# Substitutions in an antibody Fv against Gluconobacter TonB

The target was the energy transducer TonB from Gluconobacter, possibly just one domain of it.

Target sequence: MKYPKNLLLRQVQDRVSLACQVDPTGHAHGCHITDGRYMEFNQTALVFVEHAIFNPALQNGHPVKDDHYTLHINFRVK

Starting Fv, with each chain numbered sequentially: VH: QVQLVQSGAEVKKPGSSVKVSCKASGGNFSTSSISWVRQAPGQGLEWMGSIIPLLELTNYAQKFQGRVTITADESTSTAYMELSSLRSEDTAVYYCARVERNKFTHWGQGTLVTVSS VL: DIQMTQSPSSVSASVGDRVTITCRASQGVGLMLNWYQQKPGKAPKLLIYAASKLQSGVPSRFSGSGSGTDFTLTISSLQPEDFATYYCQQFYKGFTFGQGTKVEIK

Every structure and binding effect described here was computed, and none was measured.

## Trial 1: heavy L55I and light Y92R

Heavy L55I with light Y92R scored above the starting design. Like the leucine before it, heavy Ile55 in CDR-H2 packed against target Met1, Thr44, Val47 and Phe48 and made a backbone-to-backbone hydrogen bond with Lys2. Light position 92 in CDR-L3 only grazed target Ile53 and Asn55 with either side chain. Elsewhere, heavy Ser33 picked up contact with target His51.

Isoleucine may have fitted that largely hydrophobic patch better, but neither substitution can be credited separately. Both were carried forward.

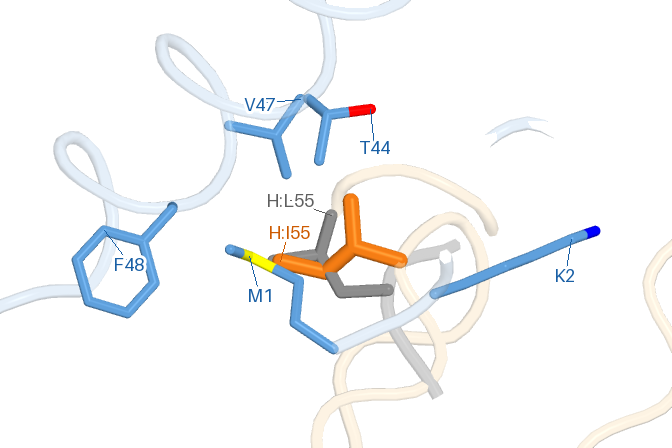
Heavy L55I beside target Met1, Lys2, Thr44, Val47 and Phe48, with the old side chain in gray, the new one in orange and target residues in blue. Throughout, dashed lines are the polar contacts of just the one model drawn; the text goes by what most predictions agree on, which may be fewer bonds.

## Trial 2: heavy E56D

Heavy E56D scored level with the best design so far. Glu56 in CDR-H2 had both rested against target Lys2 and formed a salt bridge with it. Aspartate, one methylene shorter, kept the packing but lost the bridge, which suggests that this ion pair contributed little. Glu56 was retained.

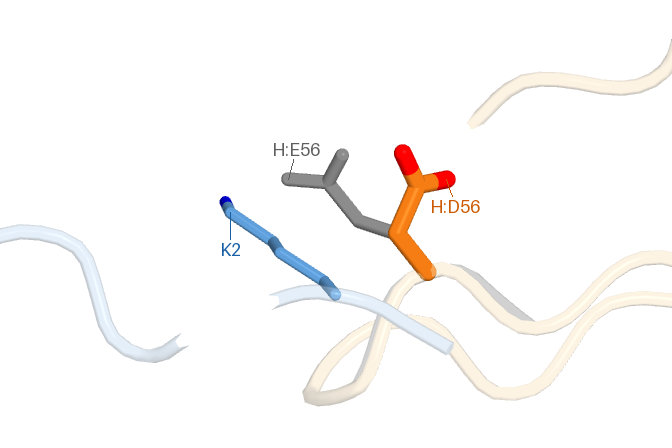
Heavy E56D with target Lys2.

## Trial 3: heavy S33H

The modelled interaction was essentially unchanged by heavy S33H. Ser33 in CDR-H1 lay against His51 on the target helix, and the histidine did the same. There was apparently room for a ring here, although it found no additional partner. Serine stayed.

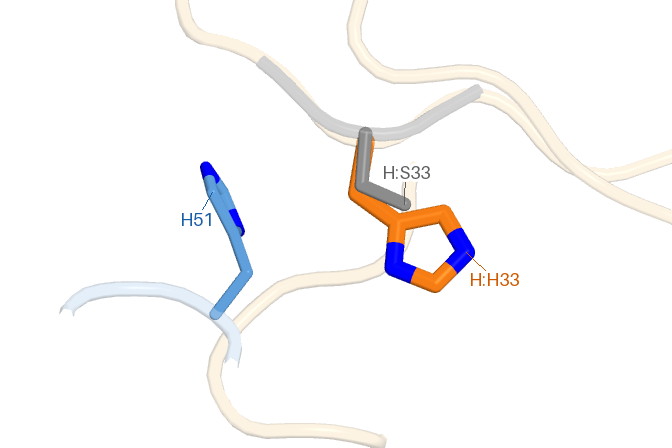
Heavy S33H next to target His51.

## Trial 4: light F91Y

Light F91Y was disfavored by the calculation. Phe91 in CDR-L3 had packed against target His27 and Ile53. Tyrosine preserved that packing and added a hydrogen bond to the backbone of target Thr25, while heavy Asn102 gained contact with target Ile53.

These contacts alone did not explain the decline. Possibly the hydroxyl gave up more in leaving water than its new bond repaid. Phe91 was kept.

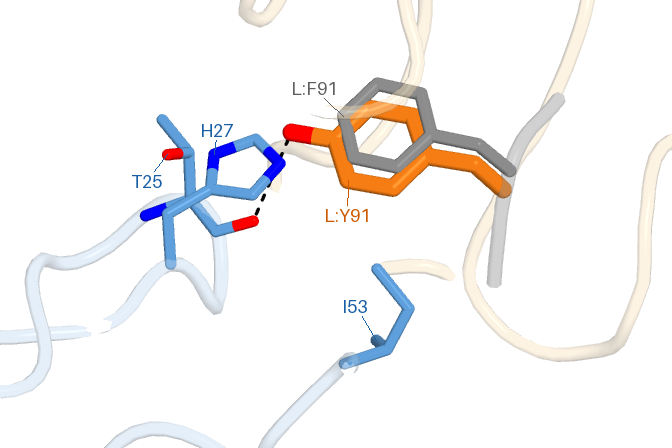
Light F91Y among target Thr25, His27 and Ile53.

## Trial 5: heavy S33V

With heavy S33V, the modelled interaction got weaker. Valine packed on target His51 just as serine had, so no lost contact accounted for this. Since the larger histidine had been tolerated, bulk was an unlikely cause, and valine's branching close to the backbone may have mattered more. The substitution was dropped.

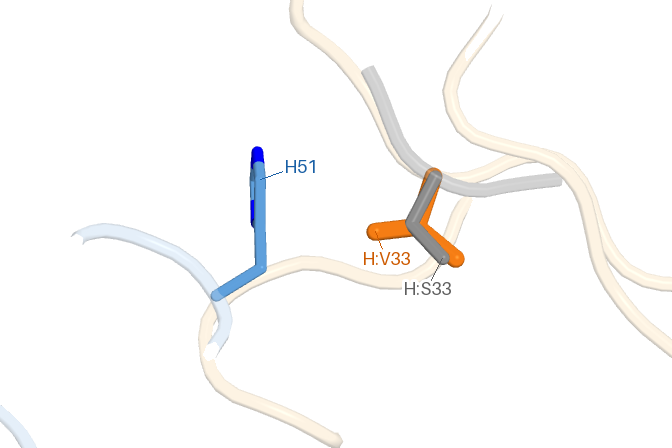
Heavy S33V against target His51.

## Trial 6: light L31D/R92N

Light L31D/R92N scored far below the best design so far. Leu31 in CDR-L1 had rested on target Thr25, and Arg92 had only brushed target Ile53 and Asn55. The variant could not be placed reliably on the target, so its contacts were unknown.

Putting a carboxylate where leucine had packed was a plausible problem, but the two substitutions were not separated. Neither was kept.

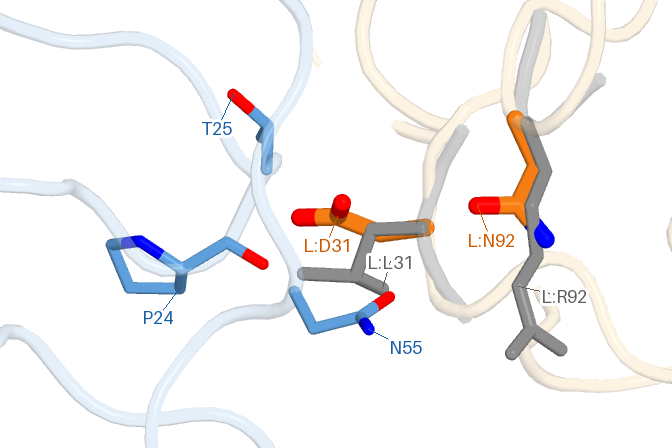
Light L31D/R92N, with the variant laid onto the earlier design's pose, near target Pro24, Thr25 and Asn55.

## Trial 7: light G30L

Light G30L was predicted to stabilize the complex. Gly30 in CDR-L1 had made no consistent contact with the target, whereas leucine reached the target loop residues Pro56 and Pro63. Proline rings offer nonpolar surface, and covering it from a previously idle position probably produced the gain. This became the best design so far.

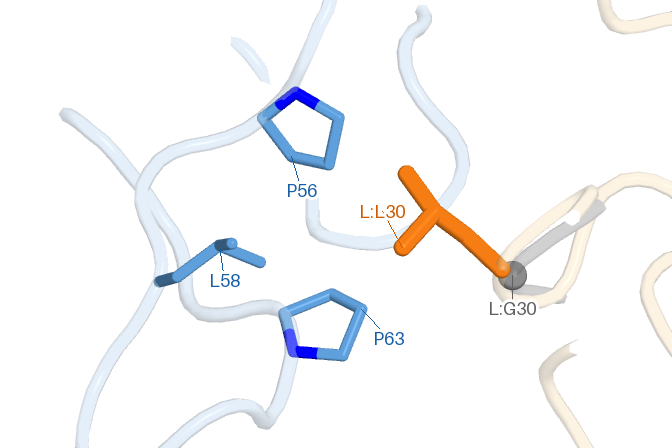
Light G30L with target Pro56, Leu58 and Pro63.

## Trial 8: heavy L54E

The calculation strongly disfavored heavy L54E. Leu54 in CDR-H2 had made only glancing contact with target Lys2, Gln43 and Val47. In the variant, the Fv adopted a different pose, with Glu54 forming a salt bridge to target Arg37.

That bridge belonged to another binding arrangement, so it was no simple addition to the existing interface. A negative charge may have been a poor match for the original surroundings near target Val47. Leu54 remained.

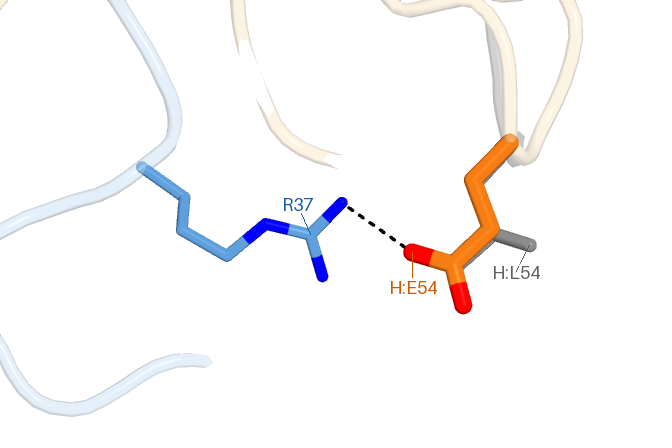
Heavy L54E and target Arg37, with the old binder laid onto the new pose.

## Trial 9: light L30I

Light L30I scored about the same as the best design so far. Isoleucine covered target Pro56 and Pro63 as leucine had. This patch seemed to need an aliphatic side chain of about this size, with little preference for where it branched. Leu30 was left in place.

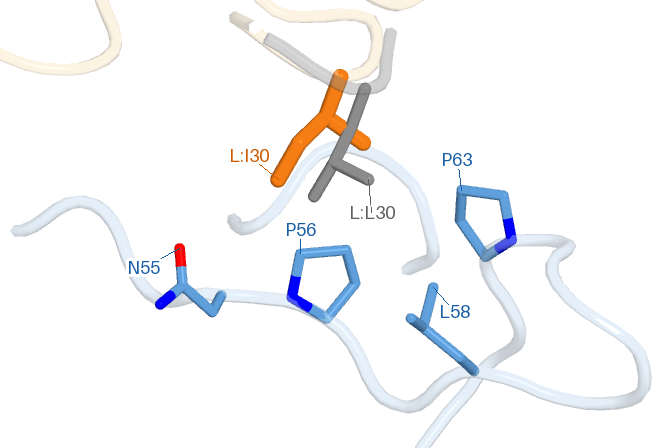
Light L30I near target Asn55, Pro56, Leu58 and Pro63.

## Trial 10: light F91L/R92T

Light F91L/R92T was predicted to destabilize the complex greatly. Beforehand, Phe91 had packed against target His27 and Ile53, and in this model Arg92 hydrogen-bonded to target Asn55. Afterward, no dependable pose emerged.

Leucine lacks the broad, flat face of phenylalanine, and threonine lacks the reach of arginine. Either loss could have contributed, and both substitutions were discarded.

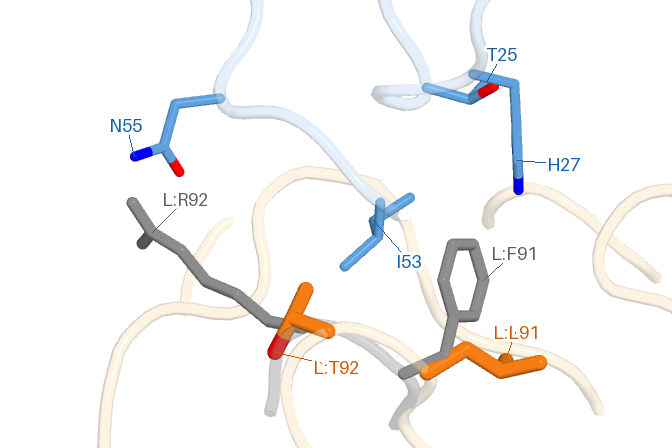
Light F91L/R92T, with the variant laid onto the earlier design's pose, beside target Thr25, His27, Ile53 and Asn55.

## Trial 11: heavy T31Y/S33D

Heavy T31Y/S33D made the modelled interaction much weaker. In CDR-H1, Tyr31 kept threonine's backbone hydrogen bond to target His51, added a hydrogen bond to target Gln43 and packed on Val47. Asp33, however, hardly reached target His51, against which serine had packed.

The new tyrosine contacts were not enough to make the pair favorable. An acid left without a good partner may have been costly, though a penalty from the bulky tyrosine could not be excluded. Thr31 and Ser33 stayed.

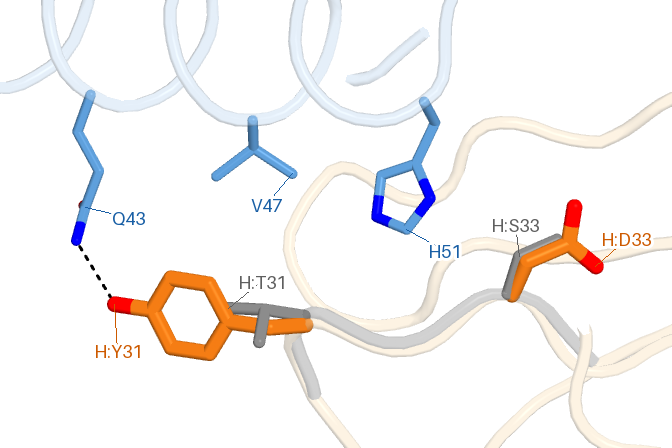
Heavy T31Y/S33D facing target Gln43, Val47 and His51.

## Trial 12: heavy N102S

The calculation favored heavy N102S. Both asparagine and serine at this CDR-H3 position hydrogen-bonded to target His27, and the differences appeared around them. Heavy Arg101 gained a salt bridge with target Glu50, and light Phe91 gained packing on target Thr25. Meanwhile, light Met32 and Phe91 lost contact with target Ile53, and light Ala50 with target Thr25.

The smaller side chain may have let neighboring loops settle more comfortably while preserving the hydrogen bond. Ser102 joined the best design so far.

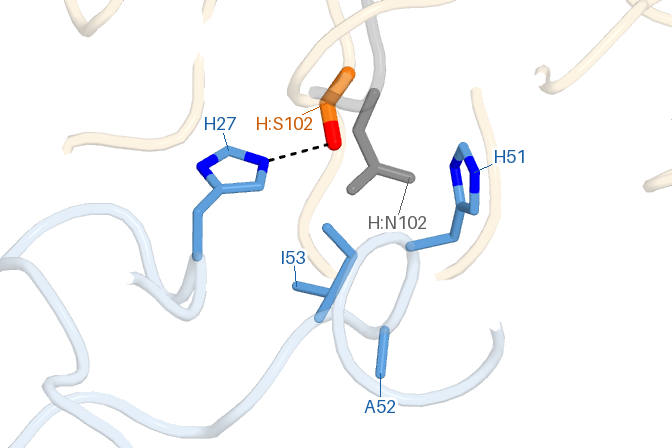
Heavy N102S with target His27, His51, Ala52 and Ile53.

## Trial 13: heavy R101L

Heavy R101L left the predicted stability about where it was. Arg101 in CDR-H3 had packed on target His27 and bonded to it through the backbone, besides hydrogen-bonding to the backbone of target Ala28 and pairing with Glu50. Leucine kept the His27 interactions, lost those with Ala28 and Glu50, and added packing on target His29. Light Met32 also regained target Ile53.

Either the new packing offset the polar losses or those bonds had been worth little. Arg101 was retained.

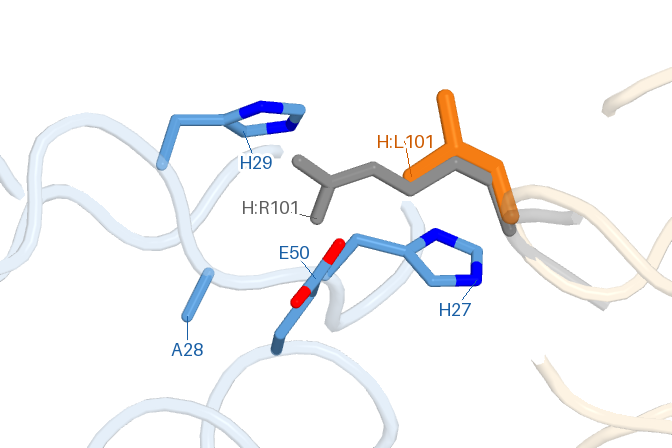
Heavy R101L alongside target His27, Ala28, His29 and Glu50.

## Trial 14: light M32D

A large drop in predicted stability followed light M32D. Met32 in CDR-L1 had packed against target Thr25 and Pro56, and aspartate exchanged this for a hydrogen bond to target His27. Heavy Arg101 lost its packing and backbone hydrogen bond with that histidine, and heavy Leu57 lost target Met1.

New contacts from heavy Leu54 to target Val47 and from light Arg92 to the target Thr25 backbone did not compensate. The short, charged side chain probably both sacrificed nonpolar packing and disturbed the heavy chain's hold on His27. Met32 was kept.

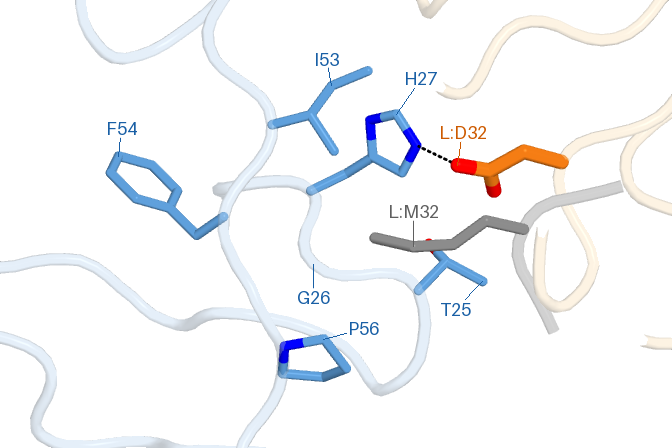
Light M32D amid target Thr25, Gly26, His27, Ile53, Phe54 and Pro56.

## Trial 15: heavy L54Y and light R92Y

Together, heavy L54Y and light R92Y scored on a par with the best design so far. Heavy Leu54 had packed on target Gln43, and tyrosine extended this to Val47. Light Arg92 had skimmed target Ile53 and Asn55, while the restored tyrosine skimmed only Asn55.

Both positions appeared to accept an aromatic ring, although opposing effects could have cancelled. Neither substitution was adopted.

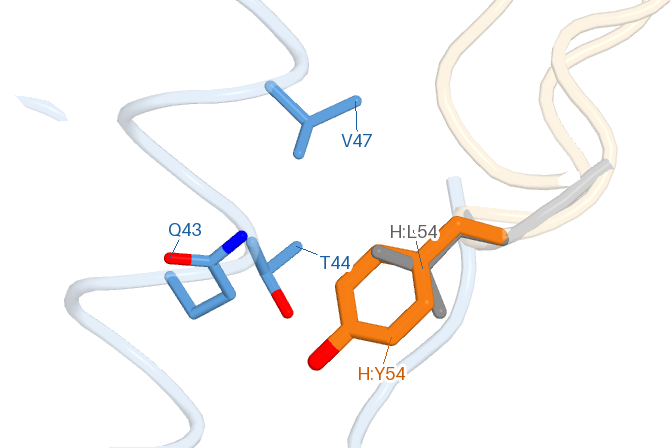
Heavy L54Y near target Gln43, Thr44 and Val47.

## Trial 16: heavy S33G and light F91Y

Heavy S33G combined with light F91Y was predicted to destabilize the complex. Heavy position 33 was only marginally in contact with target His51 before and after. Light Tyr91 kept the packing on target His27, traded packing on Thr25 for a hydrogen bond to its backbone, and reached Ile53. Light Met32, Ala50 and Arg92 also gained contacts with target Ile53, Thr25 and Asn55, respectively.

The added contacts did not explain the result. F91Y had been disfavored alone on an earlier design, making it the likelier cause, but glycine's effect was unresolved. Both were set aside.

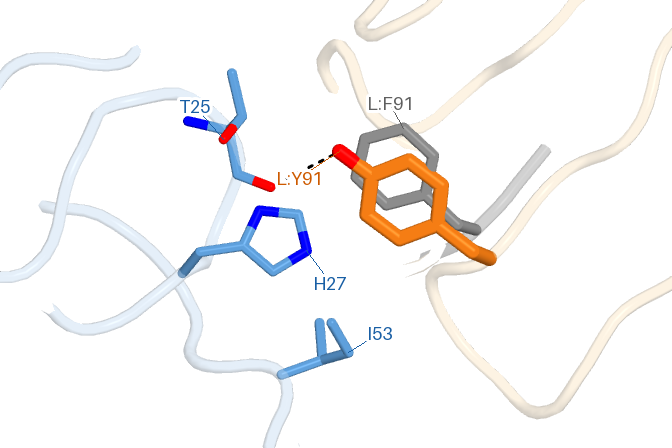
Light F91Y beside target Thr25, His27 and Ile53.

## Trial 17: heavy R101K

Heavy R101K made no appreciable difference to the modelled interaction. Lysine reproduced arginine's packing and backbone hydrogen bond with target His27, along with the bond to the target Ala28 backbone, but lost the salt bridge to Glu50. As with leucine, that bridge seemed dispensable when the His27 interactions survived. Arg101 stayed.

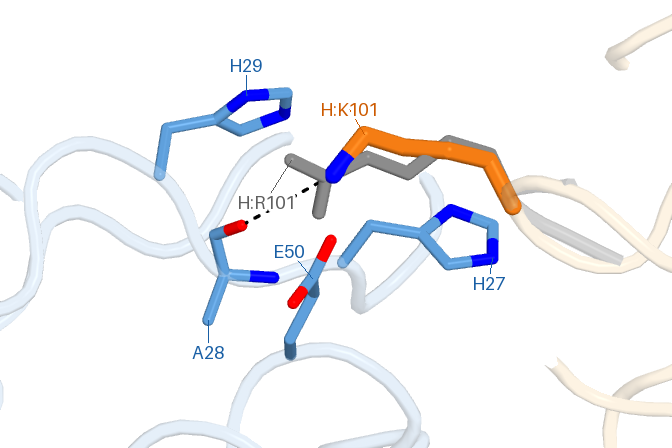
Heavy R101K with target His27, Ala28, His29 and Glu50.

## The final design and what the predictions favored

The best design overall came from trial 12 and carried heavy L55I/N102S and light G30L/Y92R. It scored far above the start, and its interface was predicted with confidence.

Final sequence: VH: QVQLVQSGAEVKKPGSSVKVSCKASGGNFSTSSISWVRQAPGQGLEWMGSIIPLIELTNYAQKFQGRVTITADESTSTAYMELSSLRSEDTAVYYCARVERSKFTHWGQGTLVTVSS VL: DIQMTQSPSSVSASVGDRVTITCRASQGVLLMLNWYQQKPGKAPKLLIYAASKLQSGVPSRFSGSGSGTDFTLTISSLQPEDFATYYCQQFRKGFTFGQGTKVEIK

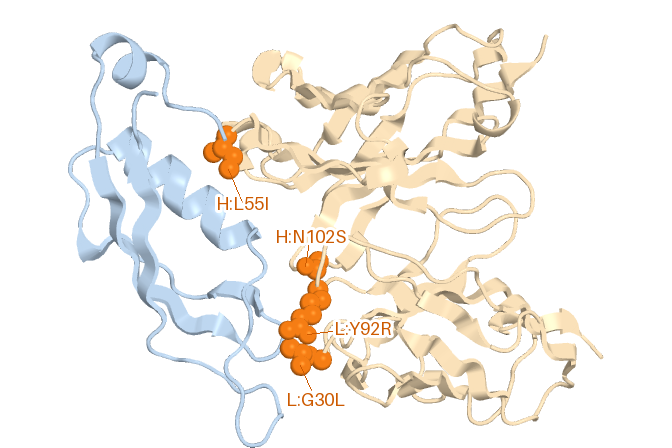
The whole final complex, with the target in pale blue, the binder in pale orange and side chains that differ from the start as orange spheres.

On the target's helix and N-terminus, the predictions favored nonpolar packing supported by backbone hydrogen bonds. Heavy Ile55 and Leu57 covered the patch around target Met1 and Phe48, while heavy Thr31 and Ile52 met target His51, although none of these was varied alone. Heavy position 33 accepted serine or histidine.

Target His27 was a second focus. It was best served by a small hydrogen-bonding serine at heavy 102, phenylalanine at light 91, and a heavy 101 residue that preserved packing and the backbone bond, whether arginine, lysine or leucine. The nearby target loops favored nonpolar side chains, with leucine or isoleucine at light 30 over Pro56 and Pro63, and methionine at light 32 against Thr25 and Pro56.

The calculations argued against acids at heavy 54 and light 32, valine at heavy 33 and tyrosine at light 91. Light L31D/R92N, light F91L/R92T and heavy T31Y/S33D were strongly disfavored as pairs. Salt bridges to target Lys2 and Glu50 appeared optional, and the predictions gave no reason to trade nonpolar packing for an extra hydrogen bond.